Nanobody design against an ASCH domain-containing protein

The target is an ASCH domain-containing protein: MLTEKPIIEREKPPKRLRFADPLPELVLSGEKNATWRIDDDKNLQIGDILSLQRMDDTEFGRAEVTGIKDTKFGELTEEDKIGHEKFLSDDDMLRTYSDYYNRAVFLDTSLKIVRFELK

The starting nanobody, numbered sequentially along its chain: QVQLVESGGGLVQPGGSLRLSCAASGSVPSIVVMGWYRQAPGEQRESVASMLGSSQAWYADSVKGRFTISRDNAKNTVALQMNSLKPEDTAVYYCHAVQGRNREQILYWGQGTQVTVSS

Folding the sequences together gives this model.
Amino acid sequence: MLTEKPIIEREKPPKRLRFADPLPELVLSGEKNATWRIDDDKNLQIGDILSLQRMDDTEFGRAEVTGIKDTKFGELTEEDKIGHEKFLSDDDMLRTYSDYYNRAVFLDTSLKIVRFELK
Amino acid sequence: QVQLVESGGGLVQPGGSLRLSCAASGSVPSIVVMGWYRQAPGEQRESVASMLGSSQAWYADSVKGRFTISRDNAKNTVALQMNSLKPEDTAVYYCHAVQGRNREQILYWGQGTQVTVSS
Repeated sequence: MLTEKPIIEREKPPKRLRFADPLPELVLSGEKNATWRIDDDKNLQIGDILSLQRMDDTEFGRAEVTGIKDTKFGELTEEDKIGHEKFLSDDDMLRTYSDYYNRAVFLDTSLKIVRFELK
Repeated sequence: QVQLVESGGGLVQPGGSLRLSCAASGSVPSIVVMGWYRQAPGEQRESVASMLGSSQAWYADSVKGRFTISRDNAKNTVALQMNSLKPEDTAVYYCHAVQGRNREQILYWGQGTQVTVSS
């Protein structure tokens, strides 16, 4: 970080991401450092600061977005899956995301991989 | 709307076992997380175990190795097998469910079932 000095005192407010149990504990342990999002309505970008929150809106950590990749569920590589919670099968994965978004999700559905590092 | 109905609580001796069950009923949409919280008299409600989809289970440290969560997604039920029960497990146990993600996320709670571990 080159920092001489941070002149800008006012930084952009962090973008809030809520995580249902059991995901906060995976983030805090370091096992999870990526989130997969369909239709990213927060327009997450590299360099964004995240407020990581539980479902009761209690913040459990802060993070910086370090990577963004657009892909499809059927095109996820083993490298893409590093740092993300695992699924027992593609069917379980697709059902989980169908439940998250209350819509059908298929292998050709697009997703954004958002990588982050705890601060 | 979703209603959560718990069963299986009761009085048991230390070292005993109980199995709690919870079924989601009513107009049952996409339920992404089901889990269990508990509250002892005079204490805050605490998370005991949660399951995201069918793949990712989490347990509080105080119950790891003794409790097992399972879901039957076809019937929208979650169970908590509680083995090697201790007096400090005495509490009201609440079923909990999460529908959706982000904008339309809704939390549901059961009315609770008493578990008492006592000689």

All structures and outcomes here are computed predictions, not measurements.

Q: Is the nanobody a worse binder after Val32→Leu in CDR1?

A: Yes, it is predicted to bind worse. Val32 rests against the target's Asp99 and Tyr100, while the mutant cannot be placed reliably. The longer leucine may not fit there. The starting design remains the running best.

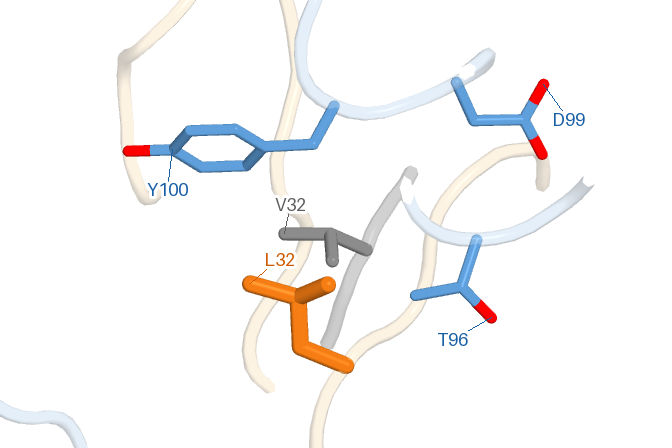
Val32→Leu beside target Thr96, Asp99 and Tyr100, with the old side chain gray, the new one orange and target residues blue. Throughout, dashed lines are the polar contacts of just the one model drawn; the discussion ignores those that don't recur across predictions.

Q: Is a mutant with Ser54→Gly in CDR2 and Gln105→Leu in CDR3 likely to gain or lose affinity?

A: It is predicted to gain, and becomes the running best. Gln105 touches the target's Met55, whereas leucine reaches both Met55 and Tyr100, plausible partners for a nonpolar side chain. Position 54 loses its backbone hydrogen bond to target Asp92. The pose also shifts, taking Val32 out of contact, so neither replacement can claim the gain alone.

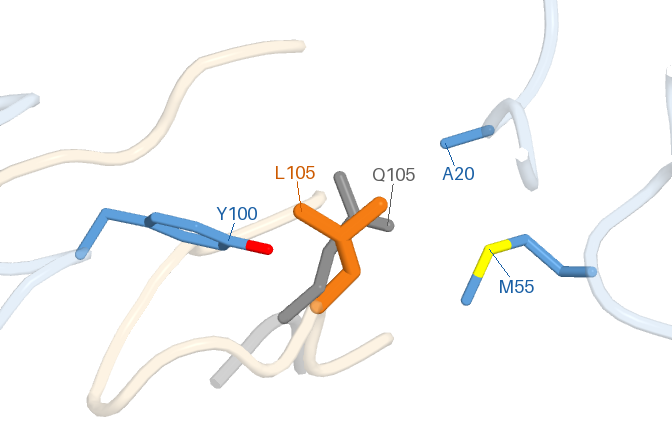
Gln105→Leu near target Ala20, Met55 and Tyr100, with the old binder overlaid on the new pose.

Q: If we make Trp58→Leu in CDR2 and Asn102→Tyr in CDR3, do we lose affinity?

A: Yes, predicted affinity falls sharply, and no dependable complex emerges. Trp58 covers the target's Pro22, Glu25 and Leu26 with a broad ring that leucine lacks. The binder's Asn102 hydrogen-bonds to the target's Asn102 and, backbone to backbone, to Asp99 and Tyr100. Either replacement could be responsible.

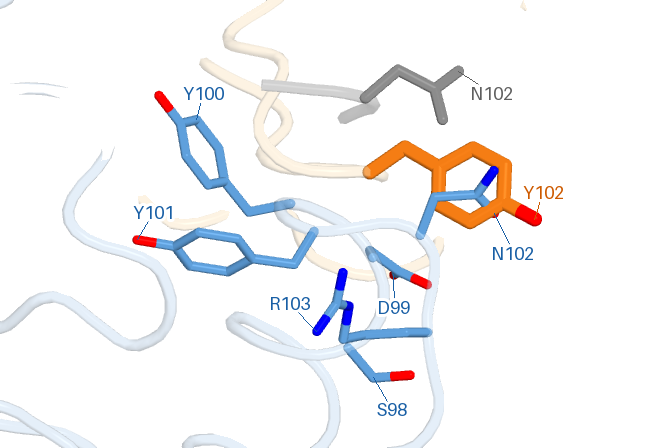
Binder Asn102→Tyr near target residues Ser98 to Arg103, overlaid on the earlier pose.

Q: Could Ser30→Asp in CDR1 give the binder a tighter hold?

A: No, the predicted hold is far looser, and the binder's placement becomes uncertain. Ser30 hydrogen-bonds to the target's Asp99. Aspartate would replace that donor with a negative charge, probably repelling its partner.

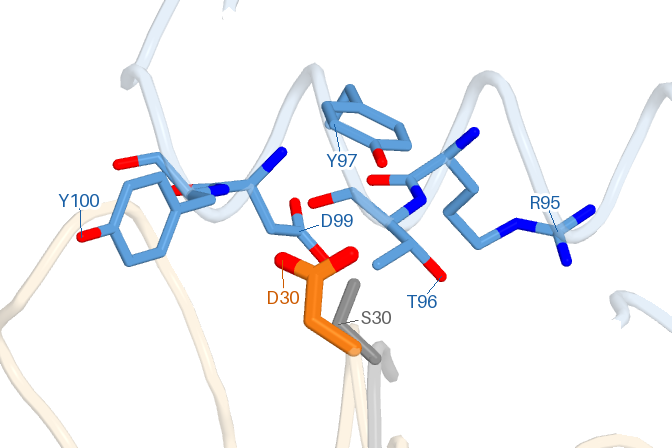
Ser30→Asp near target Arg95, Thr96 and Asp99, overlaid on the earlier pose.

Q: Is the Arg103→Gly mutant in CDR3 better, worse or the same as the running best?

A: Better, by prediction, so it is carried forward. Arginine forms a salt bridge with the target's Asp39 and lies against Tyr100 and Tyr101, while glycine only grazes Tyr101. Those losses do not explain a gain. The benefit may come from the shifted pose, in which the binder's Val32 regains target Asp99 and Ser30 bonds to target Asn102 instead of Asp99.

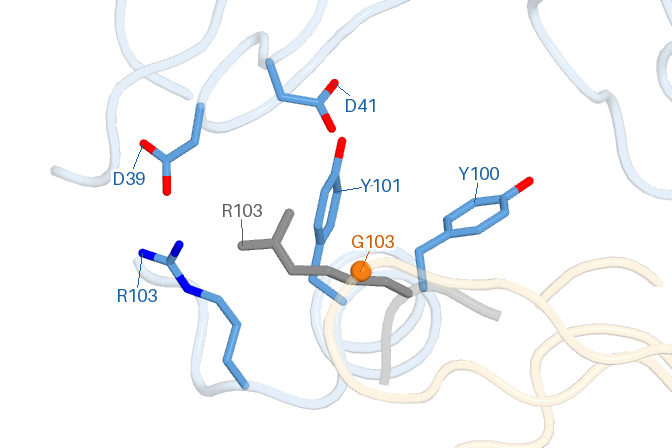
Binder Arg103→Gly near target Asp39, Asp41, Tyr100 and Tyr101.

Q: Does Ser55→Ile in CDR2 make a stronger or weaker binder?

A: Much weaker, the prediction says. Serine touches the target's Leu88, and isoleucine adds Lys86 and Phe87. Elsewhere, however, the binder's Val33 and Ser50 stop resting against target Asp21, and Ser30 against target Asn102. The extra bulk may nudge the binder out of its seat.

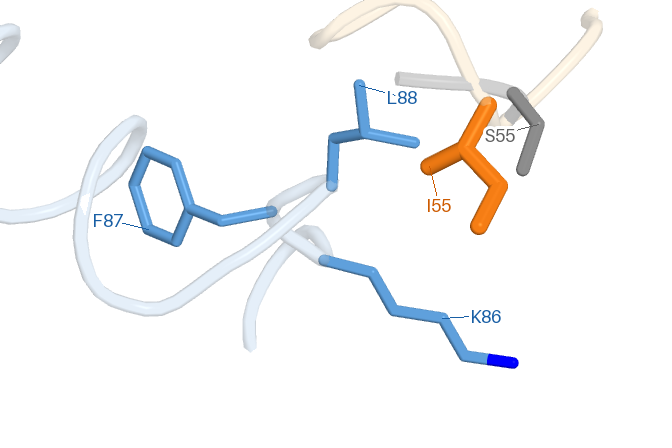
Ser55→Ile near target Lys86, Phe87 and Leu88, with the old binder overlaid on the new pose.

Q: Is binding worse after Val33→Phe in CDR1 and Glu104→Asp in CDR3?

A: Yes, it is predicted to be far worse, with no trustworthy pose. Val33 sits against the target's Asp21, where an aromatic ring may lack room. Glu104 only brushes target Arg18 and Tyr100, making it the less likely cause, though this mutant cannot separate them.

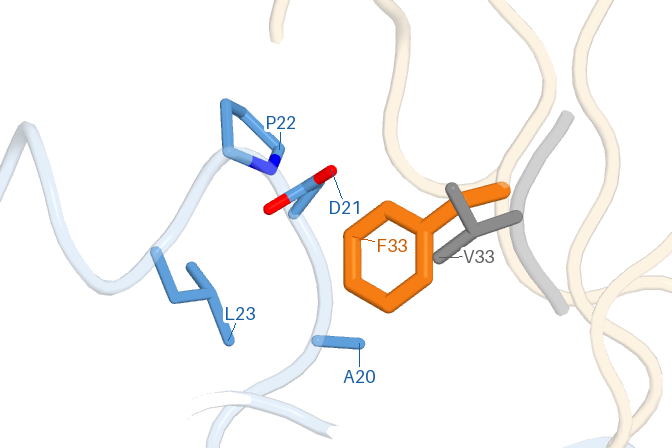
Val33→Phe beside target Ala20, Asp21, Pro22 and Leu23.

Q: Are Ile31→Asn in CDR1 and Arg101→Tyr in CDR3 likely to gain or lose affinity?

A: A large loss is expected, and the mutant finds no convincing position. Ile31 skims the target's Asp99 and Arg101 skims its Asn102. Such faint contacts leave the result unexplained; either residue might help shape its loop.

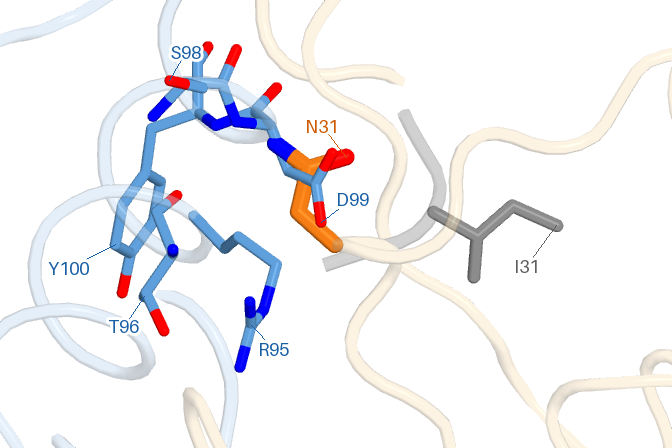
Ile31→Asn near target Arg95, Thr96 and Asp99, overlaid on the earlier pose.

Q: If we make Val32→Asp, do we lose affinity?

A: Yes, computed affinity drops steeply and the pose becomes unreliable. Val32 again lies against the target's Asp99 and Tyr100, so aspartate would put like charges together. With leucine also disfavored, this spot seems to want something compact and uncharged.

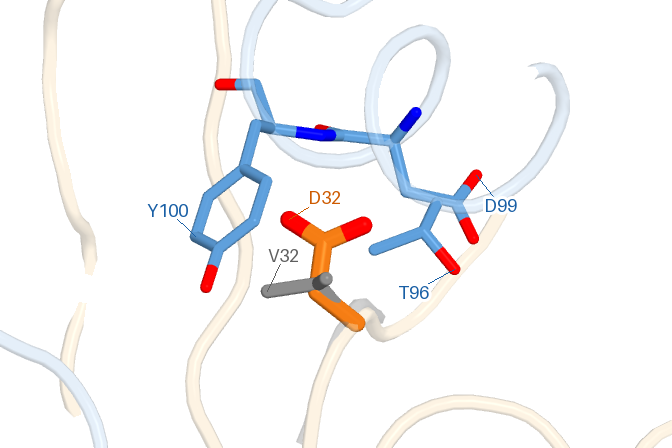
Val32→Asp near target Thr96, Asp99 and Tyr100, overlaid on the earlier pose.

Q: Could Ser55→Trp together with Leu105→Gln tighten the hold?

A: No, the modelled hold is much looser, without a credible complex. Tryptophan brings even more bulk than isoleucine to the spot beside target Leu88. Glutamine removes leucine's nonpolar contact with target Met55 and Tyr100. Both could contribute.

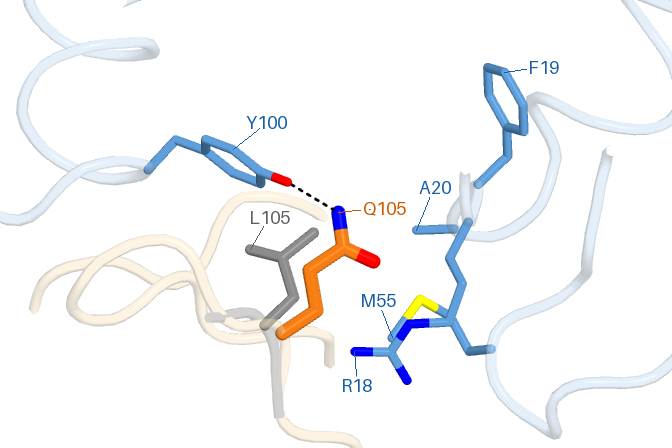
Leu105→Gln near target Arg18, Met55 and Tyr100.

Q: Is the Gly103→Tyr mutant better, worse or the same?

A: About the same in prediction, so glycine stays. Where glycine hardly meets the target, tyrosine hydrogen-bonds to its Asp39 and leans on Asp39 and Tyr101. Possibly offsetting this, the binder's Ser30 loses its bond to target Asn102 and Ser50 leaves target Asp21. Size alone was evidently not arginine's drawback here.

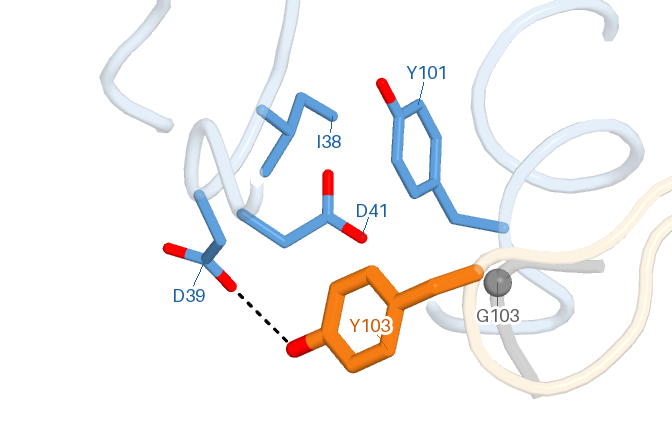
Gly103→Tyr near target Asp39, Asp41 and Tyr101.

Q: Do Gly100→Asp and Asn102→His, both in CDR3, make a stronger or weaker binder?

A: A far weaker one is predicted, with no settled pose. Both original residues touch the target only lightly, along its stretch from Asp99 to Asn102. Aspartate might repel target Asp99 or restrict a flexible turn, but histidine's share is unknown.

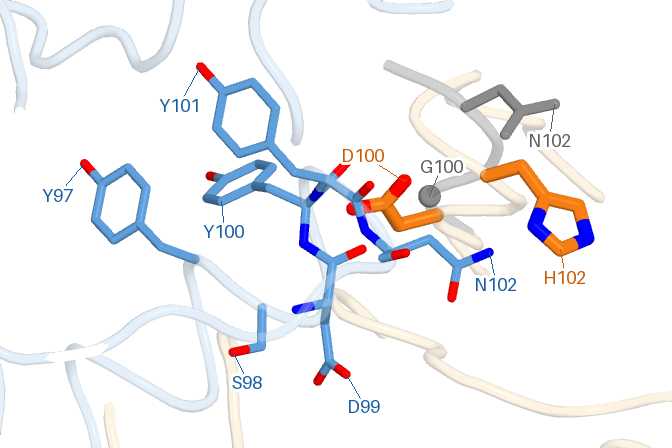
Binder Gly100→Asp and Asn102→His near target residues Tyr97 to Asn102, overlaid on the earlier pose.

Q: Does the nanobody bind worse after Ser30→Gln?

A: Yes, much worse by prediction, and it cannot be positioned with confidence. Ser30 nestles against the target's Asp99 and Asn102, hydrogen-bonding to the latter. Neutral glutamine fares poorly just as aspartate does, suggesting that small size matters beyond charge.

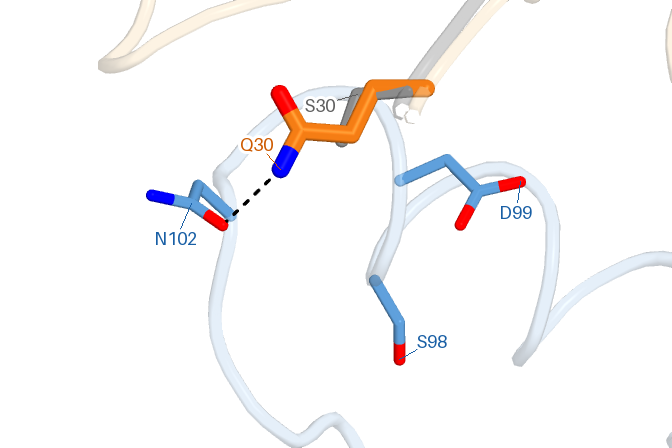
Ser30→Gln beside target Ser98, Asp99 and Asn102.

Q: Is a mutant with Val33→Thr in CDR1 and Gln56→Ile in CDR2 likely to gain or lose affinity?

A: A large gain is predicted, making it the running best. Threonine, shaped like valine, keeps the contact with target Asp21 and adds a hydrogen bond to its backbone. Gln56 scarcely reaches target Lys86, whereas isoleucine lies against Glu85, Lys86 and Phe87, probably burying more nonpolar surface. Either or both may drive the gain, which comes despite Ser30 losing its hydrogen bond and the binder's Leu52 leaving target Tyr100.

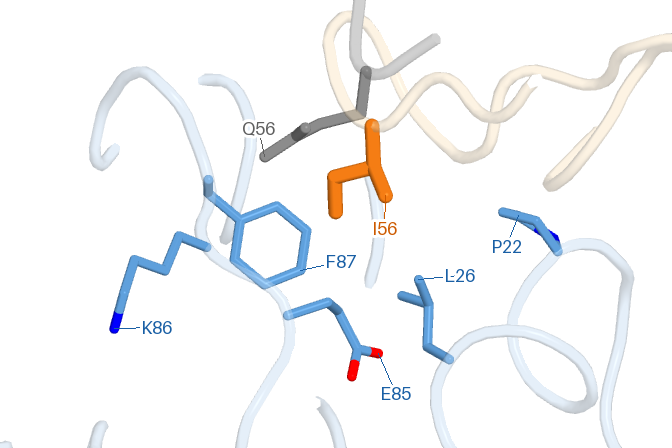
Gln56→Ile near target Glu85, Lys86 and Phe87.

Q: If we make Gly54→Ser, do we lose affinity?

A: No, predicted affinity is roughly kept, and glycine stays. The backbone here again hydrogen-bonds to target Asp92, and serine adds a side-chain bond without clear benefit. This hints that Leu105 mattered more than Gly54 in their joint gain, though the design has since changed.

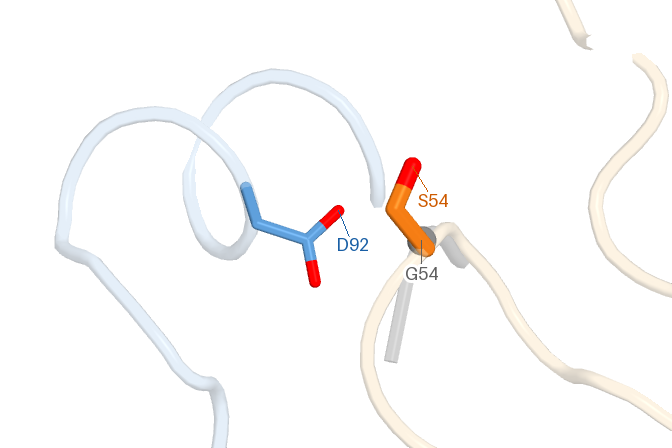
Gly54→Ser beside target Asp92.

Q: Could Glu104→Asp alone tighten the hold?

A: No, the modelled hold stays similar, and glutamate is retained. Either acid merely brushes target Tyr100. This points to Phe33 as the likely cause of the loss when those replacements were paired.

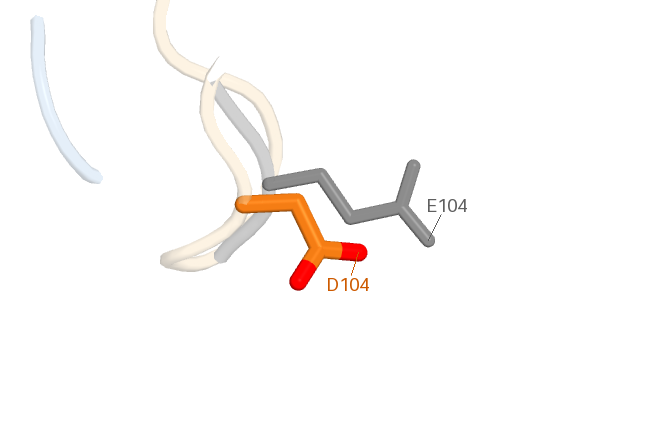
Glu104→Asp, with no target residue close enough to be drawn.

The best design overall carries Val33→Thr, Ser54→Gly, Gln56→Ile, Arg103→Gly and Gln105→Leu. It is predicted to bind far better than the starting nanobody, with a confidently modelled interface.

Its sequence is: QVQLVESGGGLVQPGGSLRLSCAASGSVPSIVTMGWYRQAPGEQRESVASMLGGSIAWYADSVKGRFTISRDNAKNTVALQMNSLKPEDTAVYYCHAVQGRNGELILYWGQGTQVTVSS

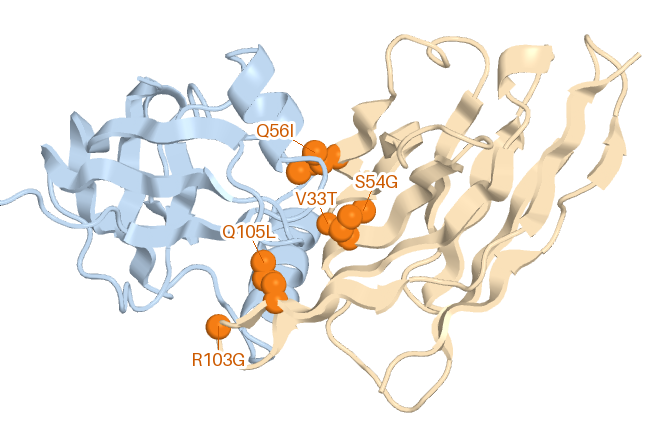
The final complex, with the target pale blue, the binder pale orange and side chains that differ from the start as orange spheres.

The predictions favor hydrogen-bonding partners for the target's Asp21, supplied by the binder's Thr33, Tyr37 and His96, with nonpolar contacts on either side. The binder's Leu52 and Trp58 flank target Pro22, Ile56 meets Glu85 to Phe87, and Val98, Leu105 and Leu107 gather around Met55. Several of these residues were never varied, so their roles are inferred from structure alone.

Small side chains are favored elsewhere on the binder: Ser30 and Val32 against target Asp99, and Ser55 bonding to target Leu88 and Asp92. Position 54 accepts glycine or serine, 104 either acid, and 103 glycine or tyrosine in preference to arginine. The predictions argue against extra bulk at 30, 32, 55 and probably 33, and against negative charge facing target Asp99.